Client: The target is the chaperone NapD from Rhodobacterales: MNNELHISSLLVRSNPARMAAVLDTIKSMPNAEISQTDPSGKIIVLFEADSDRAIGDALAKIQLLDGVASAALVFHQTCDAQELALQEGTPQ

The starting nanobody, numbered sequentially along its chain, is: QVQLQESGGGLVQPGGSLRLSCAASGFTVNNHTMGWVRQAPGEGREWVSAIFGISTKTYYADSVKGRFTIARDNVKNTLYLLMDSLKSDDTAVYYCARRYLILSTGSGYYGYWGQGTQVTVSS

Co-folded model of the target and the binder:
Amino acid sequence: MNNELHISSLLVRSNPARMAAVLDTIKSMPNAEISQTDPSGKIIVLFEADSDRAIGDALAKIQLLDGVASAALVFHQTCDAQELALQEGTPQ
Amino acid sequence: QVQLQESGGGLVQPGGSLRLSCAASGFTVNNHTMGWVRQAPGEGREWVSAIFGISTKTYYADSVKGRFTIARDNVKNTLYLLMDSLKSDDTAVYYCARRYLILSTGSGYYGYWGQGTQVTVSS
């Protein structure tokens, strides 16, 4: 069934000297949000995807980035794509 | 700074067509799930459509399915809503919006909105 929405968080541990470049690459990835950063090189990334494969591909890409010591999935949540219909926030 | 600017609304007869545009700045449209939301006078906001960032998959409310098409142009960094077979019930201010994720809830919501563009369908 293709009506699933997947939301995941990844813990990325990067070399602090290269963290800025790692962040730039992650920010260019579709449906990726930087949730937290730490001067030690720790980065928390949130992904929203329509498949487990898309999450796995994103994780694999990040694990191979120059300056990344490790990347791991912290949690994974599956829900119905009708979550895209939720109305939150206000006009800017 | 994220900014969204809608345009393309107007007055149209039932059965007519319009194309709404949403020019985005401060971010790349195709990296995010984008949506259209509308609000009729005296009514709450109604979600209309979304286009998913990573897969370009599109989603529509039942009330517009088959009549509206969401699309985007990466060169112009612009989101579109193509509206066909318009009905009086489609009269509303239309907003484009960017979805984002919240760590504390593990979910997403539409957090950035433009000023809207008025669509009026009148016979």

Consultant: Every structure and outcome here is a computed prediction, with no experimental test behind it.

Client: True or false: changing the binder's Tyr110 to Gln strengthens binding.

Consultant: False; predicted binding gets far weaker. Tyr110, in CDR3, hydrogen-bonds to the backbone of target Leu84, and the variant has no reliable docking position. Glutamine can also donate hydrogen bonds, so the ring's reach or bulk probably matters. The starting design remains the incumbent, which only a better variant replaces.

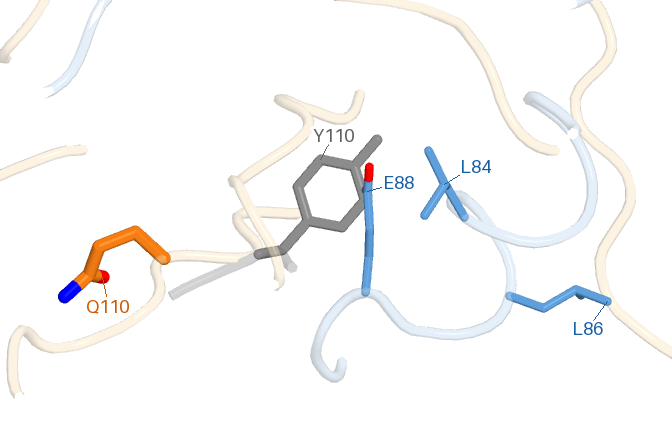
Tyr110 to Gln beside target Leu84, Leu86 and Glu88, with the old side chain gray, the new one orange and target residues blue. Each close-up shows one of several predicted models, with close polar atoms joined by dashes; the discussion ignores those that don't recur across predictions.

Client: Does Arg99 to Asn disrupt the binder's association with the target?

Consultant: Yes, modelled association is severely disrupted. This CDR3 arginine forms a salt bridge with target Glu48, lies against Leu84 and hydrogen-bonds to the Glu83 backbone. Short, neutral asparagine presumably cannot span these partners, and the binder's placement becomes uncertain.

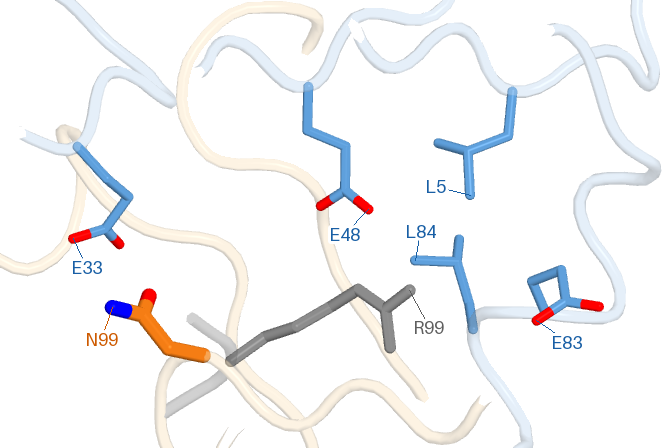
Arg99 to Asn, overlaid on the incumbent's pose, with target Glu48, Glu83 and Leu84.

Client: Before I put Ser55 to Asp on the order sheet, does it hurt binding?

Consultant: No, it's predicted to be essentially neutral. Ser55, in CDR2, hydrogen-bonds to target Asp50, whereas aspartate puts two negative charges close together. Those contacts don't explain why the mutation is tolerated. The incumbent keeps serine.

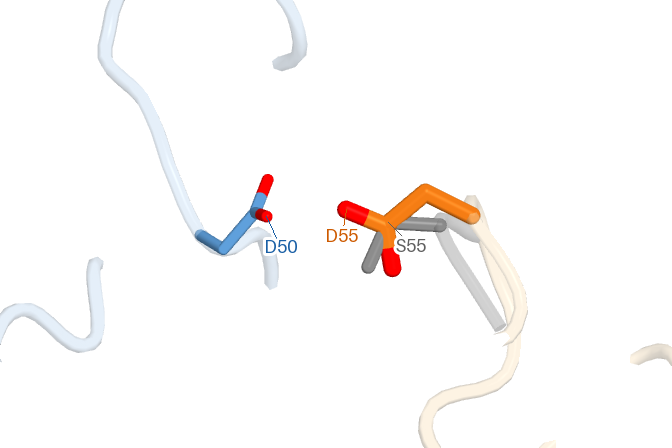
Ser55 to Asp next to target Asp50.

Client: I'm worried Gly53 to Gln might wreck binding. Should I be?

Consultant: Yes, binding is predicted to worsen sharply. The backbone of this CDR2 glycine hydrogen-bonds to target Asn31, and glutamine yields no convincing complex. A side chain may crowd that close approach or distort the loop.

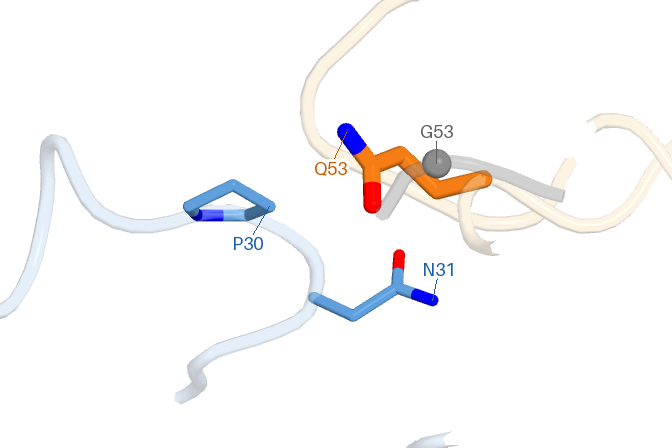
Gly53 to Gln with target Pro30 and Asn31.

Client: True or false: Tyr110 to Thr strengthens binding.

Consultant: False; computed binding is much weaker, with no dependable pose. Threonine retains a hydroxyl but probably holds it too far from the backbone of target Leu84. Like glutamine, it also lacks the aromatic ring.

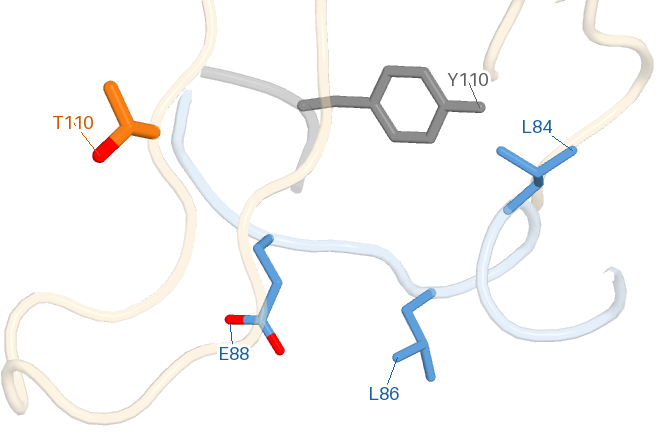
Tyr110 to Thr, overlaid on the incumbent's pose, with target Leu84, Leu86 and Glu88.

Client: Does Arg99 to Leu disrupt association?

Consultant: Yes, predicted association suffers badly, and the binder cannot be placed with confidence. Leucine offers nonpolar surface but cannot replace the salt bridge to target Glu48. Taken with asparagine, this suggests the site needs length and positive charge.

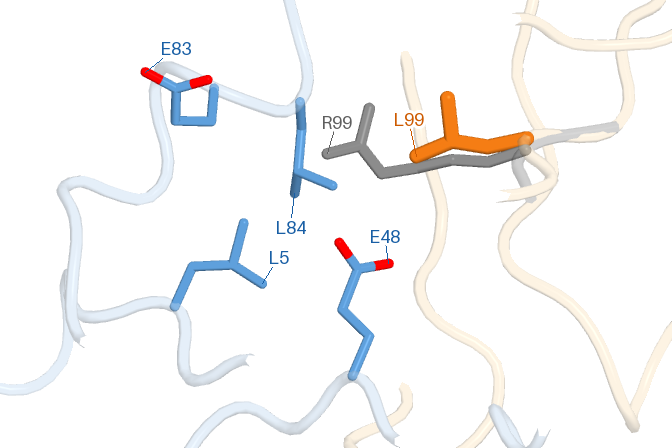
Arg99 to Leu, overlaid on the incumbent's pose, with target Glu48, Glu83 and Leu84.

Client: Before I order Phe52 to Ile, tell me: does it hurt binding?

Consultant: No, it actually helps predicted binding. The CDR2 phenylalanine touches target Leu5, Glu48, Ala49, Asp50 and Leu84; isoleucine keeps only Leu84. However, binder Thr33 gains a hydrogen bond to target Glu48, and binder Trp47 and Leu101 gain packing against target Leu84 and Ile7, respectively. Binder Trp113 loses target Pro91. The smaller side chain may let its neighbors settle closer. This variant becomes the incumbent.

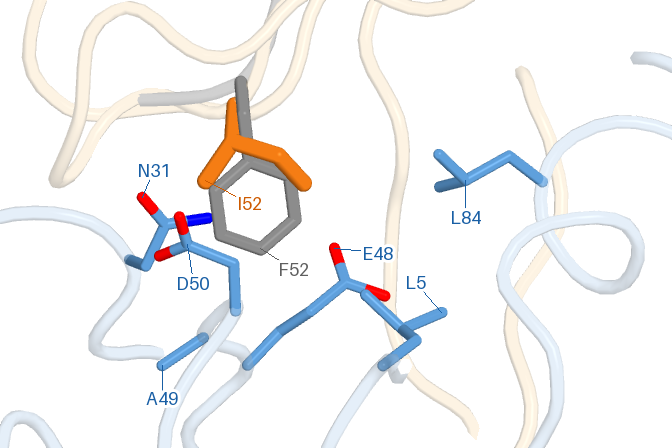
Phe52 to Ile among target Leu5, Glu48, Ala49, Asp50 and Leu84.

Client: Should I worry that Ile54 to Gly might wreck binding?

Consultant: Yes, binding is expected to worsen. Ile54, in CDR2, nestles against target Pro30, Asn31, Ala49 and Ala54, and its backbone hydrogen-bonds to that asparagine. Glycine only grazes Pro30 and Asn31, probably leaving this patch uncovered. Binder Leu101 also loses target Ile7.

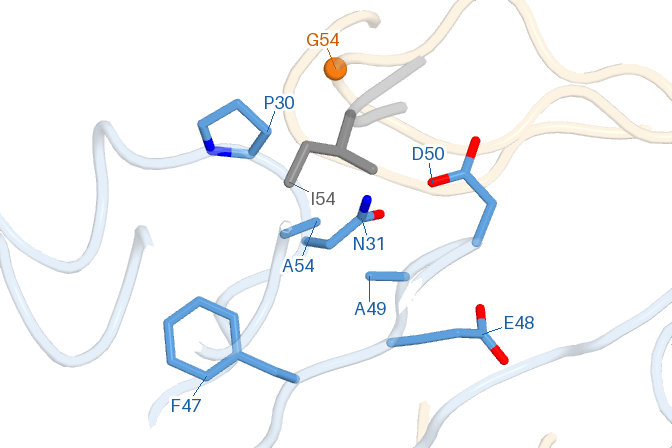
Ile54 to Gly with target Pro30, Asn31, Ala49 and Ala54.

Client: True or false: Tyr109 to Leu strengthens binding.

Consultant: False; modelled binding gets weaker. This CDR3 position trades contact with target Thr90 for Glu88, while binder Thr33, Gly53 and Ile54 all lose hydrogen bonds to target Asn31. The cost may therefore come from a shift elsewhere in the interface.

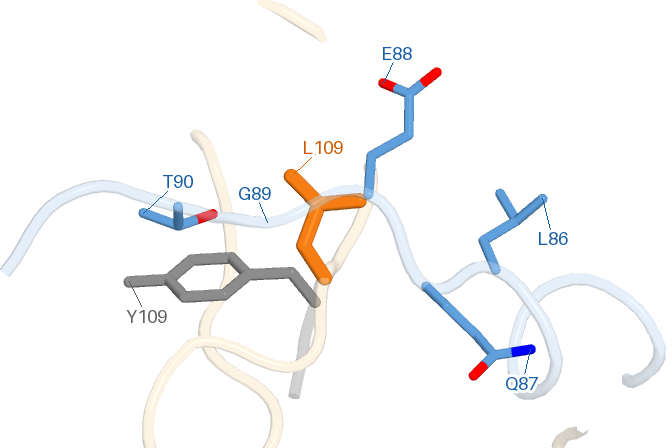
Tyr109 to Leu along target Leu86 through Thr90.

Client: Does Leu101 to Ile disrupt association?

Consultant: Yes, computed association weakens. At this CDR3 position both isomers contact target Ile7, Leu46, Phe47 and Glu48, but isoleucine loses the backbone hydrogen bond to target Glu33. Branching nearer the main chain may disturb that bond's geometry.

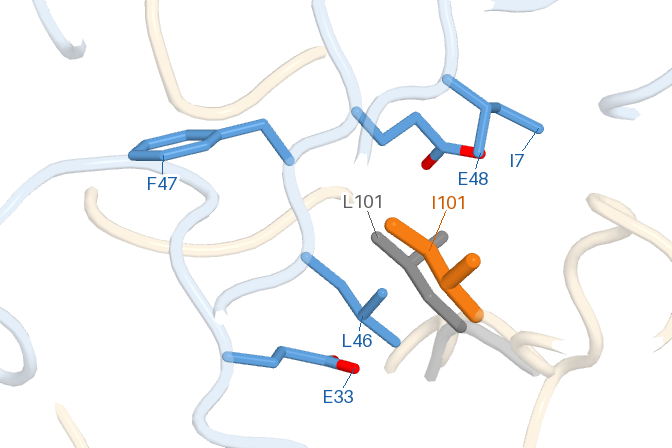
Leu101 to Ile with target Ile7, Glu33, Leu46, Phe47 and Glu48.

Client: Before Gly108 to Lys goes on the order sheet, does it hurt binding?

Consultant: Yes, predicted binding suffers greatly. This CDR3 glycine merely brushes target Glu83, yet lysine leaves no trustworthy docking arrangement. The contacts don't explain it; perhaps the loop needs glycine's small size or flexibility.

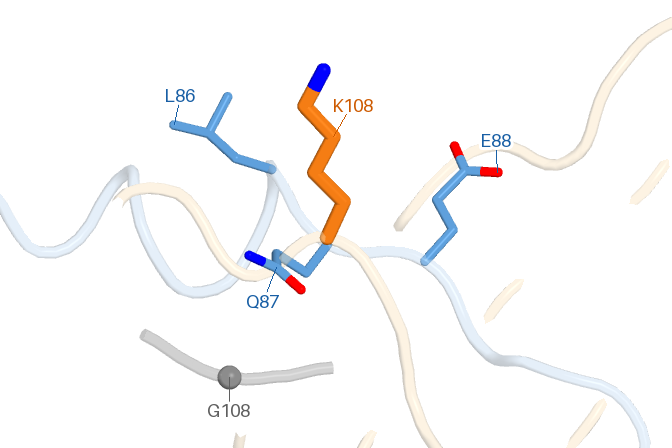
Gly108 to Lys, overlaid on the incumbent's pose, with target Leu86, Gln87 and Glu88.

Client: I'm worried about Thr33 to Ser. Should I be?

Consultant: Yes, binding is predicted to be far worse. Thr33, in CDR1, hydrogen-bonds to target Asn31 and Glu48. Serine keeps the hydroxyl, but the complex becomes uncertain, suggesting that threonine's methyl group helps orient the hydroxyl or fill space.

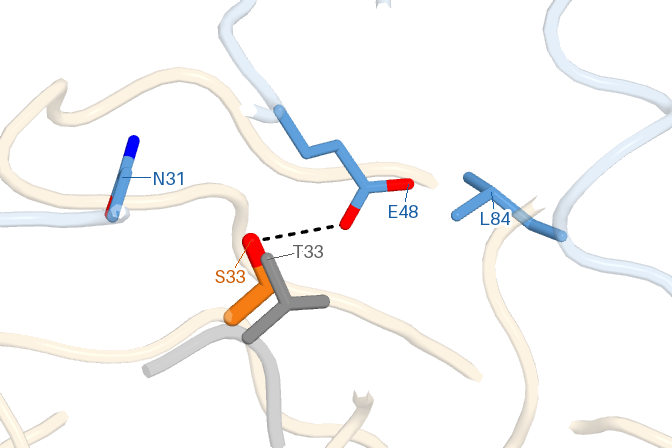
Thr33 to Ser with target Asn31, Glu48 and Leu84.

Client: True or false: Lys57 to Arg strengthens binding.

Consultant: False; expected binding gets weaker. The CDR2 lysine hydrogen-bonds to the backbone of target Asn2 and touches Asp50. Arginine contacts both and adds a salt bridge to Asp50, but loses the hydrogen bond. The new charge pair apparently doesn't repay that loss.

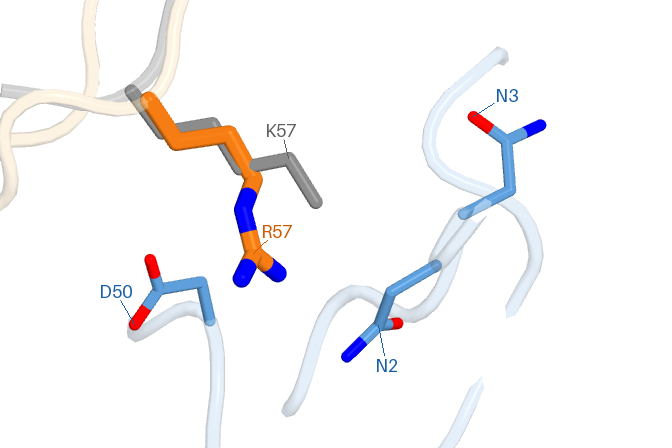
Lys57 to Arg with target Asn2, Asn3 and Asp50.

Client: Does Ile54 to Thr disrupt association?

Consultant: Yes, modelled association is weaker. Threonine retains only the contact with target Pro30, and binder Leu101 again loses target Ile7. As with glycine, the likely problem is too little hydrophobic bulk.

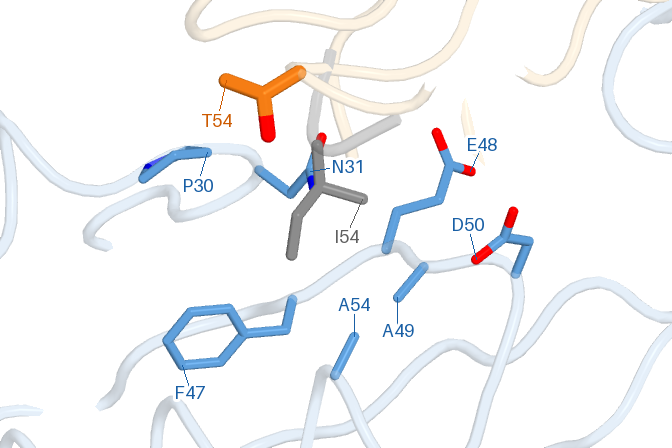
Ile54 to Thr with target Pro30, Asn31, Ala49 and Ala54.

Client: Before I order the binder mutation Asn31 to Ile, does it hurt binding?

Consultant: Yes, computed binding falls steeply. This CDR1 residue rests on target Pro30 and shares a backbone-to-backbone hydrogen bond with the target's own Asn31. Isoleucine gives no credible pose, possibly because its branched side chain disfavors the required loop shape.

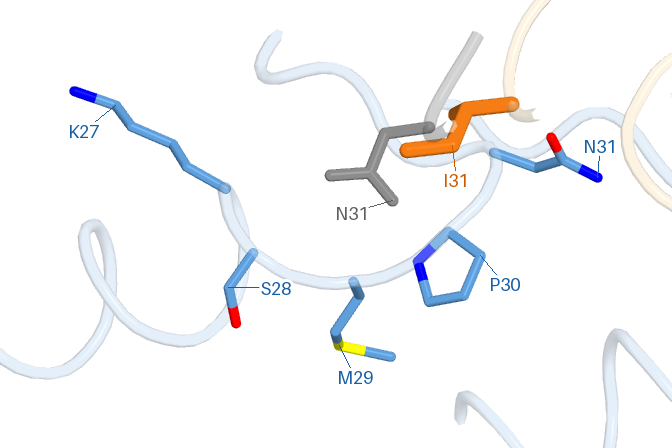
Binder Asn31 to Ile beside target Lys27 through Asn31.

Client: I'm worried Ile52 to Lys might wreck binding. Should I be?

Consultant: Yes, a large loss of binding is predicted. Isoleucine sits against target Leu84, and with lysine the binder's position is unresolved. Burying a charge is probably costly at a site that accommodates nonpolar phenylalanine and isoleucine.

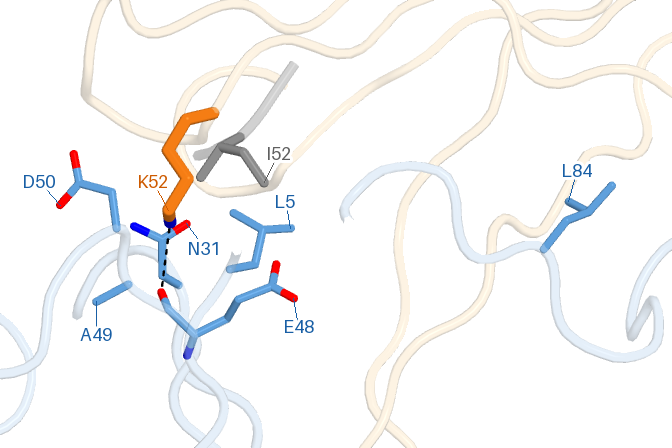
Ile52 to Lys among target Leu5, Glu48, Asp50 and Leu84.

Client: True or false: Leu101 to Val strengthens binding.

Consultant: False; predicted binding weakens. Valine keeps target Ile7, Leu46 and Glu48 but loses Phe47 and the backbone hydrogen bond to Glu33, although binder Tyr109 picks up target Gly89. Valine branches where isoleucine does, supporting the idea that leucine's shape matters.

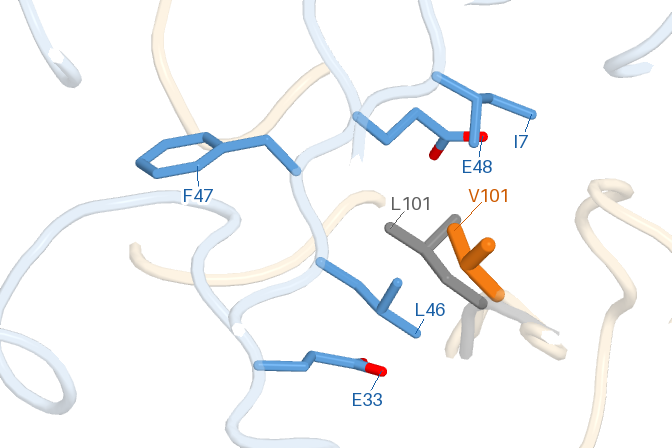
Leu101 to Val with target Ile7, Glu33, Leu46, Phe47 and Glu48.

Client: Does Gly106 to Leu disrupt association?

Consultant: No, modelled association improves. This CDR3 glycine scarcely reaches target Ile7, Phe75 and Gln77, whereas leucine packs against them and His76. It seems to fill unused space over a partly hydrophobic surface. The new incumbent carries Ile52 and Leu106.

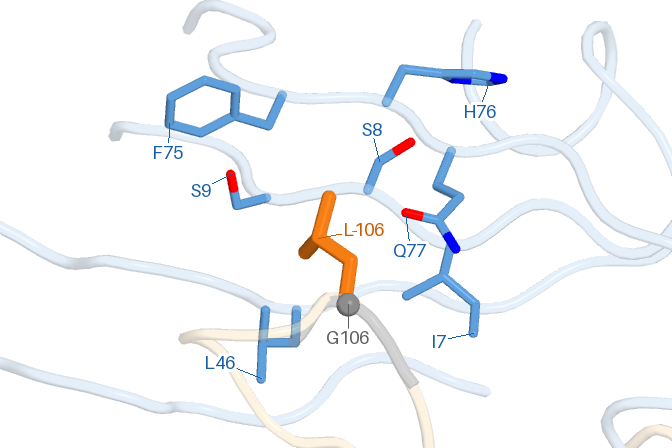
Gly106 to Leu with target Ile7, Phe75, His76 and Gln77.

Client: Before I put Ser107 to Arg on the order sheet, does it hurt binding?

Consultant: No, it's predicted to help. The CDR3 serine only skims target Ile7, Glu83 and Gln87, while arginine forms a salt bridge with Glu83. That apparently outweighs binder Leu106 losing its packing against target Ile7, His76 and Gln77. Arg107 joins the incumbent.

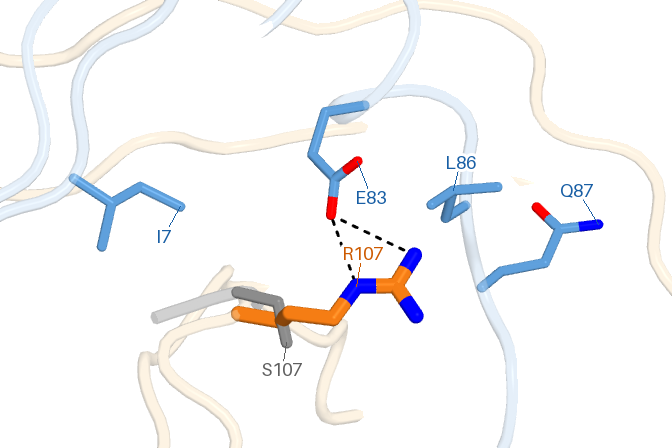
Ser107 to Arg with target Ile7, Glu83, Leu86 and Gln87.

Client: Which variant ranks best overall?

Consultant: The one combining Phe52 to Ile, Gly106 to Leu and Ser107 to Arg. It ranks far above the start in the predictions, with a confidently modelled interface. Its sequence is: QVQLQESGGGLVQPGGSLRLSCAASGFTVNNHTMGWVRQAPGEGREWVSAIIGISTKTYYADSVKGRFTIARDNVKNTLYLLMDSLKSDDTAVYYCARRYLILSTLRGYYGYWGQGTQVTVSS

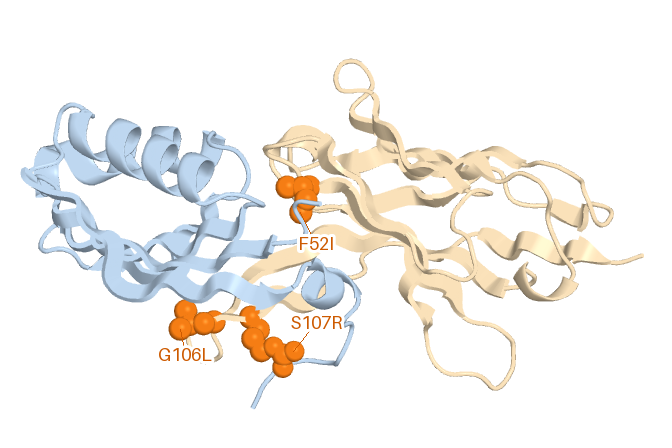
The whole final complex, with the target pale blue, the binder pale orange and side chains that differ from the start as orange spheres.

Client: So what does this target want from a binder?

Consultant: The predictions favor long, positive side chains at binder positions 99 and 107, where arginines pair with target Glu48 and Glu83. They also favor well-fitted hydrophobic residues: binder Ile52 on target Leu84, Ile54 over target Pro30 and Ala49, Leu101 against target Ile7, Leu46 and Phe47, and Leu106 on target Phe75. Hydrogen bonds appear to hold the alignment, with binder Asn31, Thr33, Gly53 and Ile54 converging on target Asn31, and the aromatic Tyr110 reaching the backbone of target Leu84.

In the binder, the predictions argue against large replacements for Gly53 or Gly108, lysine at 52, less bulk at 54, branching near the backbone at 31 or 101, and giving up the ring at 109 or 110. Even conservative mutations of Thr33 and Lys57 reduce predicted binding, so a similar side chain or an extra salt bridge has to be weighed against the fit it may disturb.